A leucine sits amid a helical patch on the flagellar protein FliT from Pseudomonadota, with other nonpolar side chains beside it and a cluster of arginines nearby. This patch is the site for a ranked series of variants of a 90-residue minibinder.

Target sequence: MLDNAIQEAARLASSLRSIDQSASHSAEAVRDTLQSWPDDNALLACAATLEAISDSLPAGTLAGLVRIRLARLQGIVNALIDTDTMPPAA

Starting binder: SPAKEELIKNLTELIALLEKLLAAPEVVIDEEDAQRIYNGTKSFDPKLAEVFLDIYEDLKDEDDASYYFRQIAESVLAGAKNAKAKAEAQ

This is the structural model for those sequences.
Amino acid sequence: MLDNAIQEAARLASSLRSIDQSASHSAEAVRDTLQSWPDDNALLACAATLEAISDSLPAGTLAGLVRIRLARLQGIVNALIDTDTMPPAA
Amino acid sequence: SPAKEELIKNLTELIALLEKLLAAPEVVIDEEDAQRIYNGTKSFDPKLAEVFLDIYEDLKDEDDASYYFRQIAESVLAGAKNAKAKAEAQ
């Protein structure tokens, strides 16, 4: 799960280089954060960054494919947040 | 011109393939279909073709692949139709 998120962040950054280098750098920052044993606040920051990338993408078919990759990563990060916020077993 | 007519033919074939795939209840893209989509997309947008192939290779073995394949096929179809309309207007 975390390894999948790291890999998807790297793939997203690669795809974004074709569209928006600033967004690509933000995706690399997400990858680096995920590699650094993220706590809840770091995961929430990743989710916020991914949402900002989504808001910044242009219209068009290439961006549409990149949005598919982005949506997969958003799903994995949200699942990690949900796992971390679940109360521990009594 | 002969180059324009060949492009329009290639886009028509790509559109037909994508529409056939989208007509099924589940979108299944096997390796042969992926190669045809790549080659057809490369004719008008080489960056889109590369991103398509990267996403396809990442997703083809996932349990939810068909959901993403539908989104991918819809995006490439929109791009191909736009490219064909532009070529016809020249």

That leucine is target L65, and the arginines are R11, R69 and R72. The binder faces them with its third and fourth helices. Each design alters the incumbent, the best design so far, and is compared with it. All structures and binding effects here are predicted by computation, not measured in a laboratory.

## Design 1: L59Y

Q: What does L59Y do in the binder's third helix?

A: It is predicted to strengthen binding greatly and becomes the incumbent. Leucine rests against target R72. Tyrosine keeps that contact, lies against target E8 and hydrogen-bonds to E8 and R69, so a ring with a polar tip seems to suit this charged area. Binder I55 also gains contact with target R69, while binder E62 forms a salt bridge and Y68 a hydrogen bond with target R72. Backbone hydrogen bonds from binder S75 and G79 to target T61 are lost.

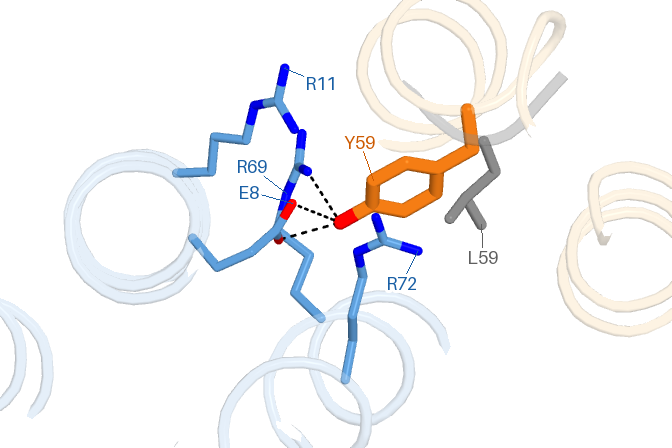
L59Y beside target E8, R11, R69 and R72, with the old side chain gray, the new one orange and target residues blue. Throughout, dashed lines are the polar contacts of just the one model drawn; the description keeps to bonds found in a majority of the models.

## Design 2: Q71F

Q: How does Q71F fare in the binder's fourth helix?

A: It ranks far lower and is dropped. Both side chains lean on target I68, but binder Y68 stops packing against target R72, while binder K47 gains a hydrogen bond to the backbone of target S18. The rigid ring may disturb neighbouring Y68, though the contacts hardly explain so large a loss.

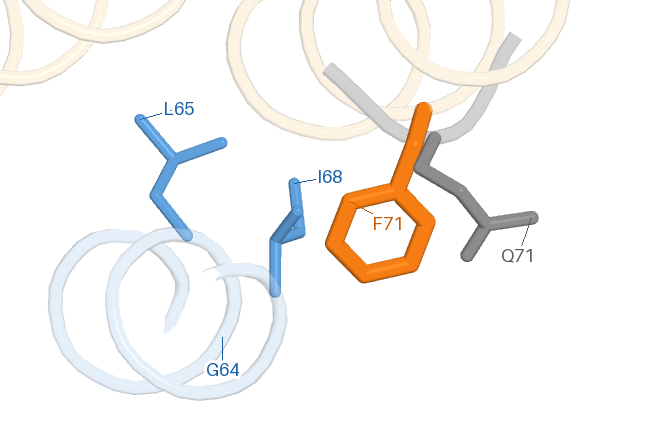
Q71F with target G64, L65 and I68.

## Design 3: D58Y

Q: What follows from D58Y in the binder's third helix?

A: The substitution is predicted to be severely damaging, so D58 stays. Aspartate lies against target R11 and forms salt bridges with R11 and R69, whereas the tyrosine variant cannot be placed reliably. Losing a compact negative charge between these arginines is the likely cause.

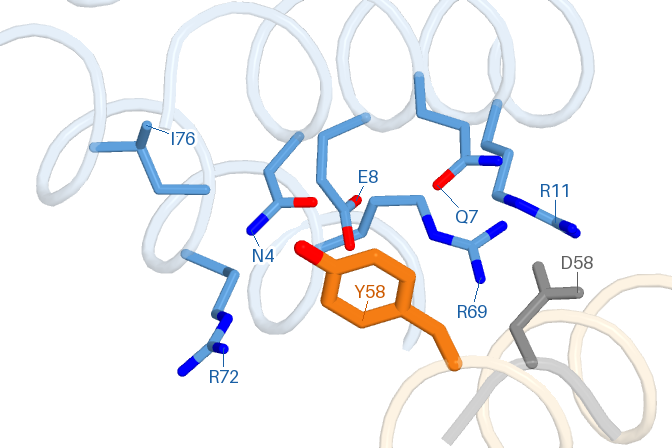
D58Y among target residues including E8, R11, R69 and R72.

## Design 4: S75V

Q: What is the effect of S75V in the binder's fourth helix?

A: Predicted binding is stronger, and S75V joins L59Y in the incumbent. Serine touches target L65, while valine extends the contact to T61 and G64. Its branched, nonpolar side chain probably covers this surface better, using the room left by the target's glycine.

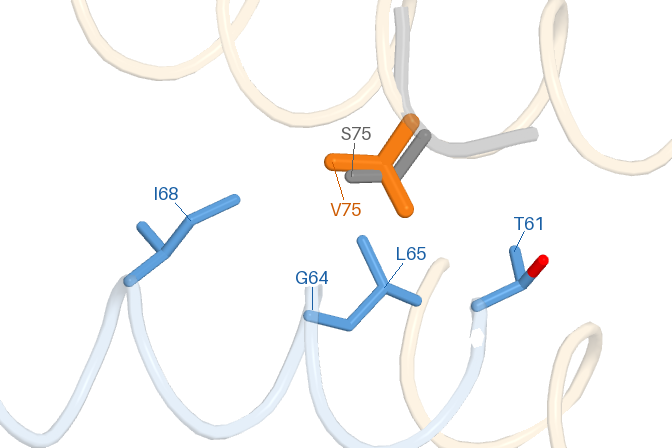
S75V facing target T61, G64, L65 and I68.

## Design 5: K47G

Q: What happens when K47G removes a side chain from the binder's third helix?

A: It is predicted to weaken binding, and the incumbent stands. Lysine lies along target S18 and L62, but glycine only grazes L62. The cost could come from lost packing or from glycine's flexibility, which tends to destabilize helices.

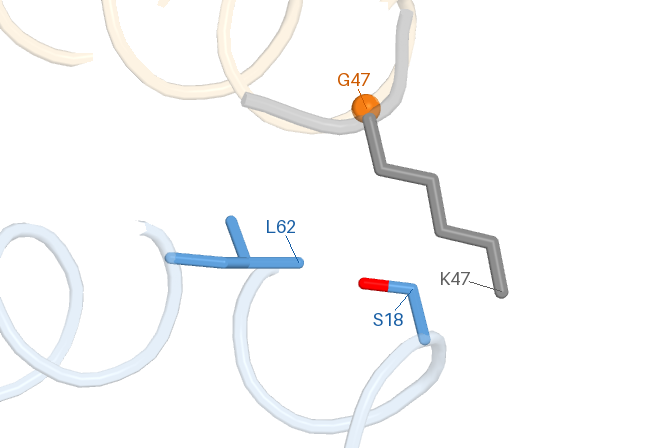
K47G near target S18 and L62.

## Design 6: I55E

Q: How does the binder respond to I55E in its third helix?

A: The design ranks lower and is set aside. Like isoleucine, glutamate contacts target L65 and R69, and it adds a salt bridge to R69. However, binder Y59 loses its packing against target E8 and its hydrogen bond to R69, even as binder I72 and V76 gain contacts. Burying a charge beside a leucine may cost more than the salt bridge returns.

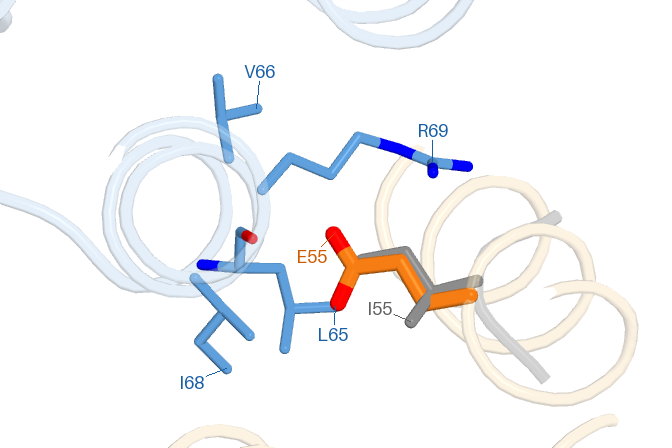
I55E with target L65, V66, I68 and R69.

## Design 7: G79S

Q: Where does G79S, in the binder's fourth helix, rank?

A: It ranks lower, so glycine remains. Glycine scarcely meets target T61. Serine presses against it, and binder V75 loses contact with target G64. Even a small side chain here may nudge the helix away from the target.

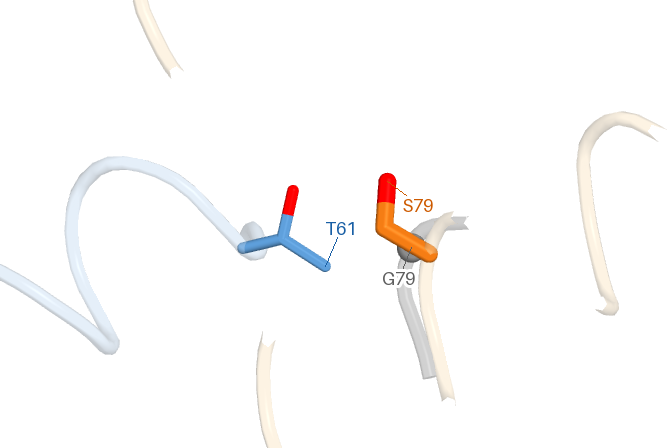
G79S next to target T61.

## Design 8: K47A

Q: What does K47A do in the binder's third helix?

A: It is predicted to be tolerated, with no clear gain, so K47 stays. Alanine only brushes target S18 and L62, where lysine makes fuller contact. Since that packing appears dispensable, the earlier glycine penalty more likely reflects a loosened helix.

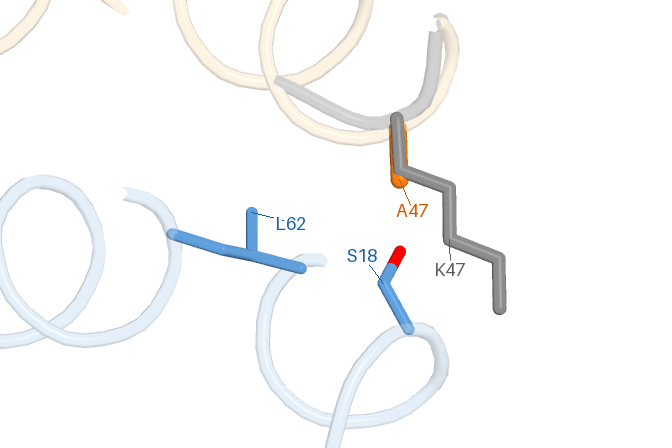
K47A beside target S18 and L62.

## Design 9: Y59W

Q: How does Y59W, a larger ring on the binder's third helix, compare?

A: Predicted binding is about the same, and tyrosine is retained. Tryptophan keeps the hydrogen bond to target E8 and the packing against E8 and R72. It adds packing against target I68 and R69 but lacks the hydrogen bond to R69. Elsewhere, binder I72 and V76 gain contacts while I55 and Y68 lose some. Either aromatic hydrogen-bond donor seems to serve.

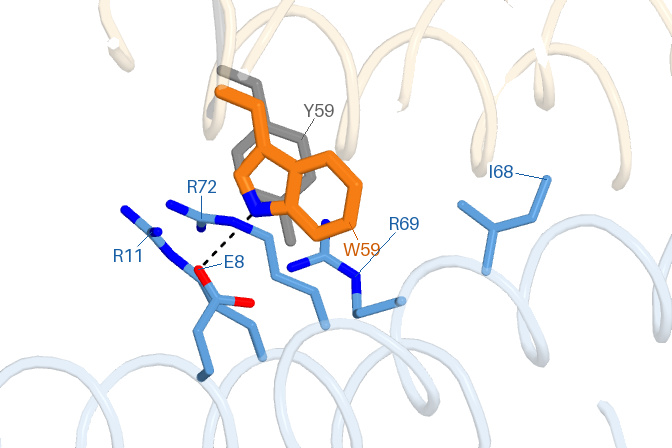
Y59W amid target E8, R11, I68, R69 and R72.

## Design 10: V51A

Q: What comes of V51A in the binder's third helix?

A: The design ranks about level with the incumbent and does not replace it. Valine touches target L62 and L65, whereas alanine reaches only L65. Binder L48 also loses contact with target L62, which suggests that full coverage of L62 is not essential.

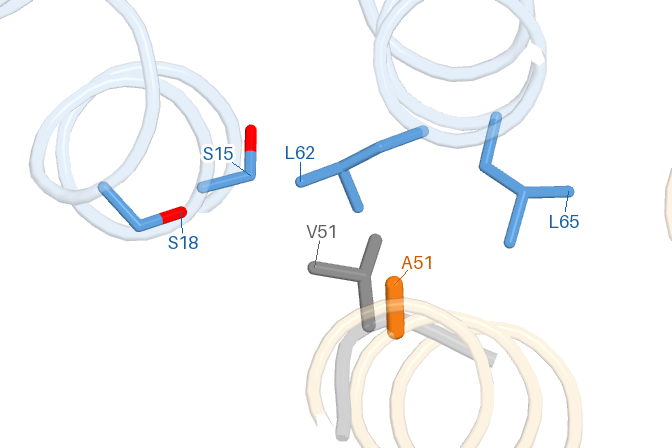
V51A with target S15, S18, L62 and L65.

## Design 11: D58Y

Q: What does D58Y do now that the binder carries V75?

A: It is again predicted to impair binding severely and is discarded. Aspartate's salt bridges to target R11 and R69 are unavailable to tyrosine, and the variant's placement is uncertain. The repeat supports a need for negative charge here.

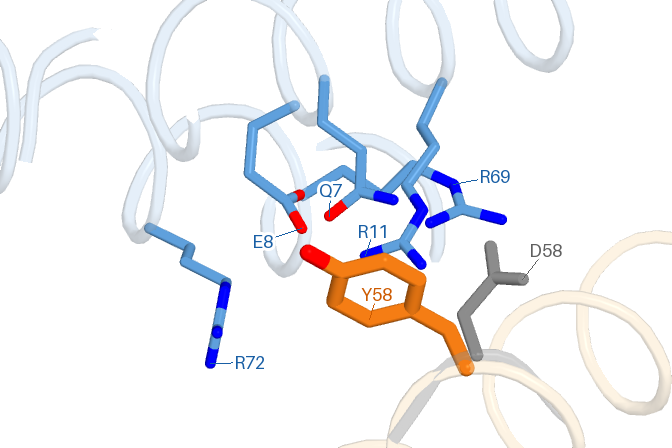
D58Y laid onto the earlier design's pose, with target Q7, E8, R11, R69 and R72.

## Design 12: D54E

Q: How does D54E, a longer acid in the binder's third helix, fare?

A: Predicted binding is essentially unchanged, and D54 is kept. Aspartate has only glancing contact with target R69, and glutamate merely skims S15 and R69. The charge is preserved, and the extra reach finds no firm partner.

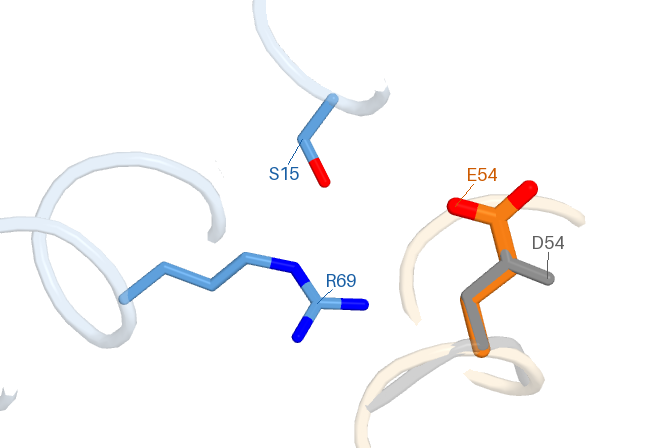
D54E near target S15 and R69.

## Design 13: F52S

Q: What is the result of F52S in the binder's third helix?

A: Predicted binding is weaker, so phenylalanine stays. Neither side chain does more than graze target L65, yet binder I72 loses contact with L65 and binder V75 with target G64. The ring probably works within the binder, bracing the fourth helix in position.

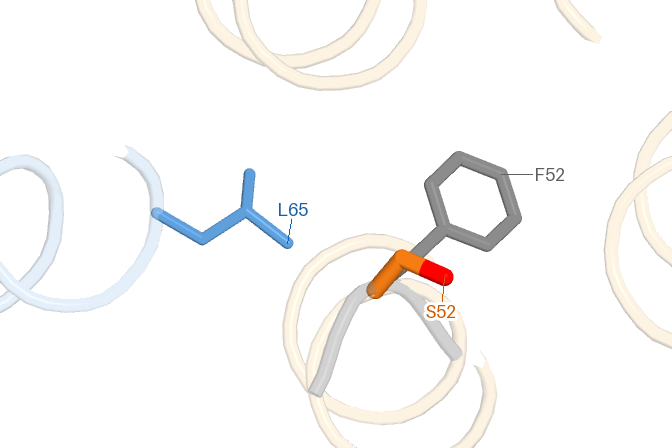
F52S with target L65.

## Design 14: P25G

Q: Does P25G, in a binder loop, make a difference?

A: It is predicted to be tolerated but is not carried forward. Neither residue has lasting contact with the target, and the interface appears indifferent to added flexibility here.

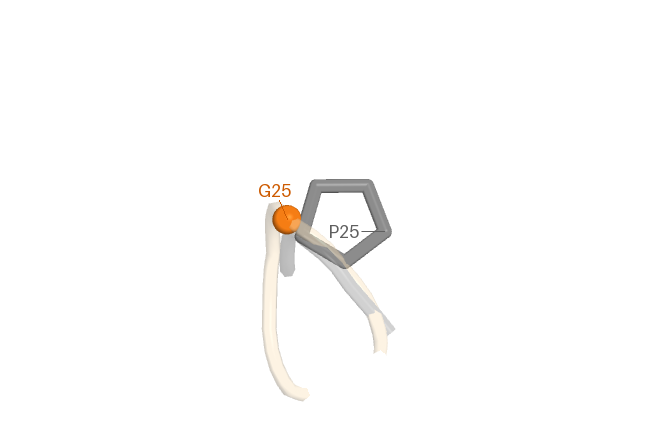
P25G, with no target residue close enough to draw.

## Design 15: T12D

Q: What about T12D in the binder's first helix?

A: The ranking hardly moves, and the incumbent holds. Neither threonine nor aspartate engages the target consistently, so the added charge is presumably too remote to pair with its arginines.

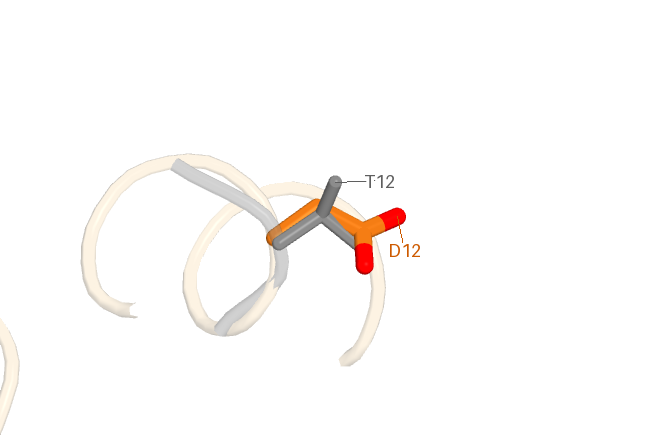
T12D, with no target residue within drawing range.

## Design 16: I55S

Q: How does I55S in the binder's third helix turn out?

A: It is predicted to weaken binding greatly and is rejected. Serine hydrogen-bonds to target R69 but gives up isoleucine's packing against L65 and R69. Hydrogen bonds from binder Y59 to target R69 and from binder Y68 to target R72 also disappear. Glutamate keeps the packing and costs less, suggesting that both bulk and nonpolar character matter here.

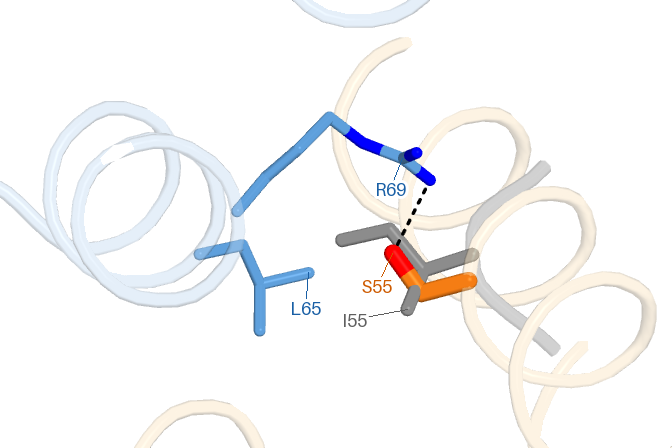
I55S facing target L65 and R69.

## Design 17: L48A

Q: What happens with L48A in the binder's third helix?

A: It is predicted to improve binding and enters the incumbent. Leucine contacts target T61, L62 and L65, while alanine keeps T61 and L62. Binder F44 now meets target T61, and binder I72 meets target I68. In exchange, binder V51 leaves target L65 and binder Y59 loses its hydrogen bond to target R69. The smaller side chain may let the helices settle more comfortably, though these mixed changes leave the cause unclear.

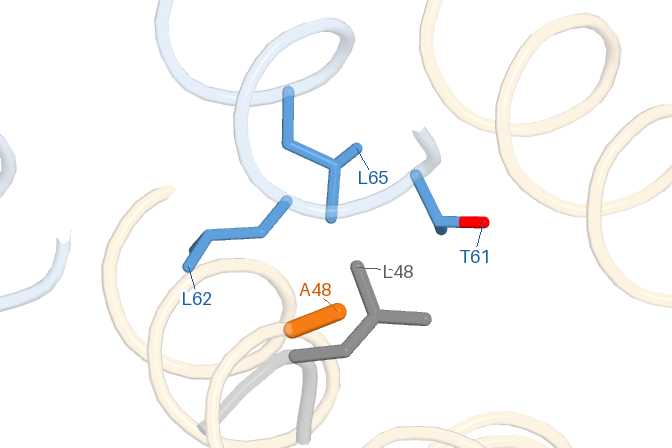
L48A beside target T61, L62 and L65.

## What FliT wants from a binder

The best design overall combines L48A, L59Y and S75V. It ranks far higher than the start, and its interface is predicted with confidence.

Final binder: SPAKEELIKNLTELIALLEKLLAAPEVVIDEEDAQRIYNGTKSFDPKAAEVFLDIYEDYKDEDDASYYFRQIAEVVLAGAKNAKAKAEAQ

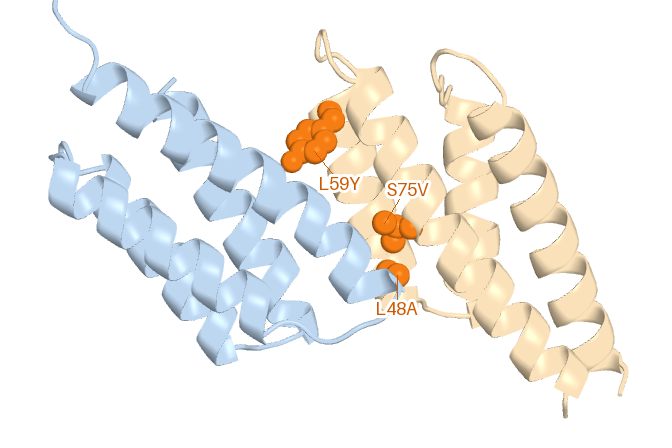
The whole final complex, with the target pale blue, the binder pale orange and side chains that differ from the start as orange spheres.

Over target T61, G64, L65 and I68, the predictions favor a closely fitted, mostly nonpolar surface. Binder I55, I72, V75 and V76 cover L65, with F52 probably supporting the fold behind them. Size matters by position: the binder does better with alanine than leucine at 48, valine than serine at 75, and glycine than serine at 79.

At the charged end, the predictions favor binder D58 between target R11 and R69, and an aromatic hydrogen-bond donor, tyrosine or tryptophan, at binder position 59 to reach target E8. Binder E62 and Y68 complete this region by engaging target R72.

The binder substitutions to avoid, by these predictions, are tyrosine at 58, phenylalanine at 71, serine or glutamate at 55, serine at 52 or 79, and glycine at 47. Alanine at 47 or 51, glutamate at 54 and the remote changes at 12 and 25 are each predicted to be tolerated.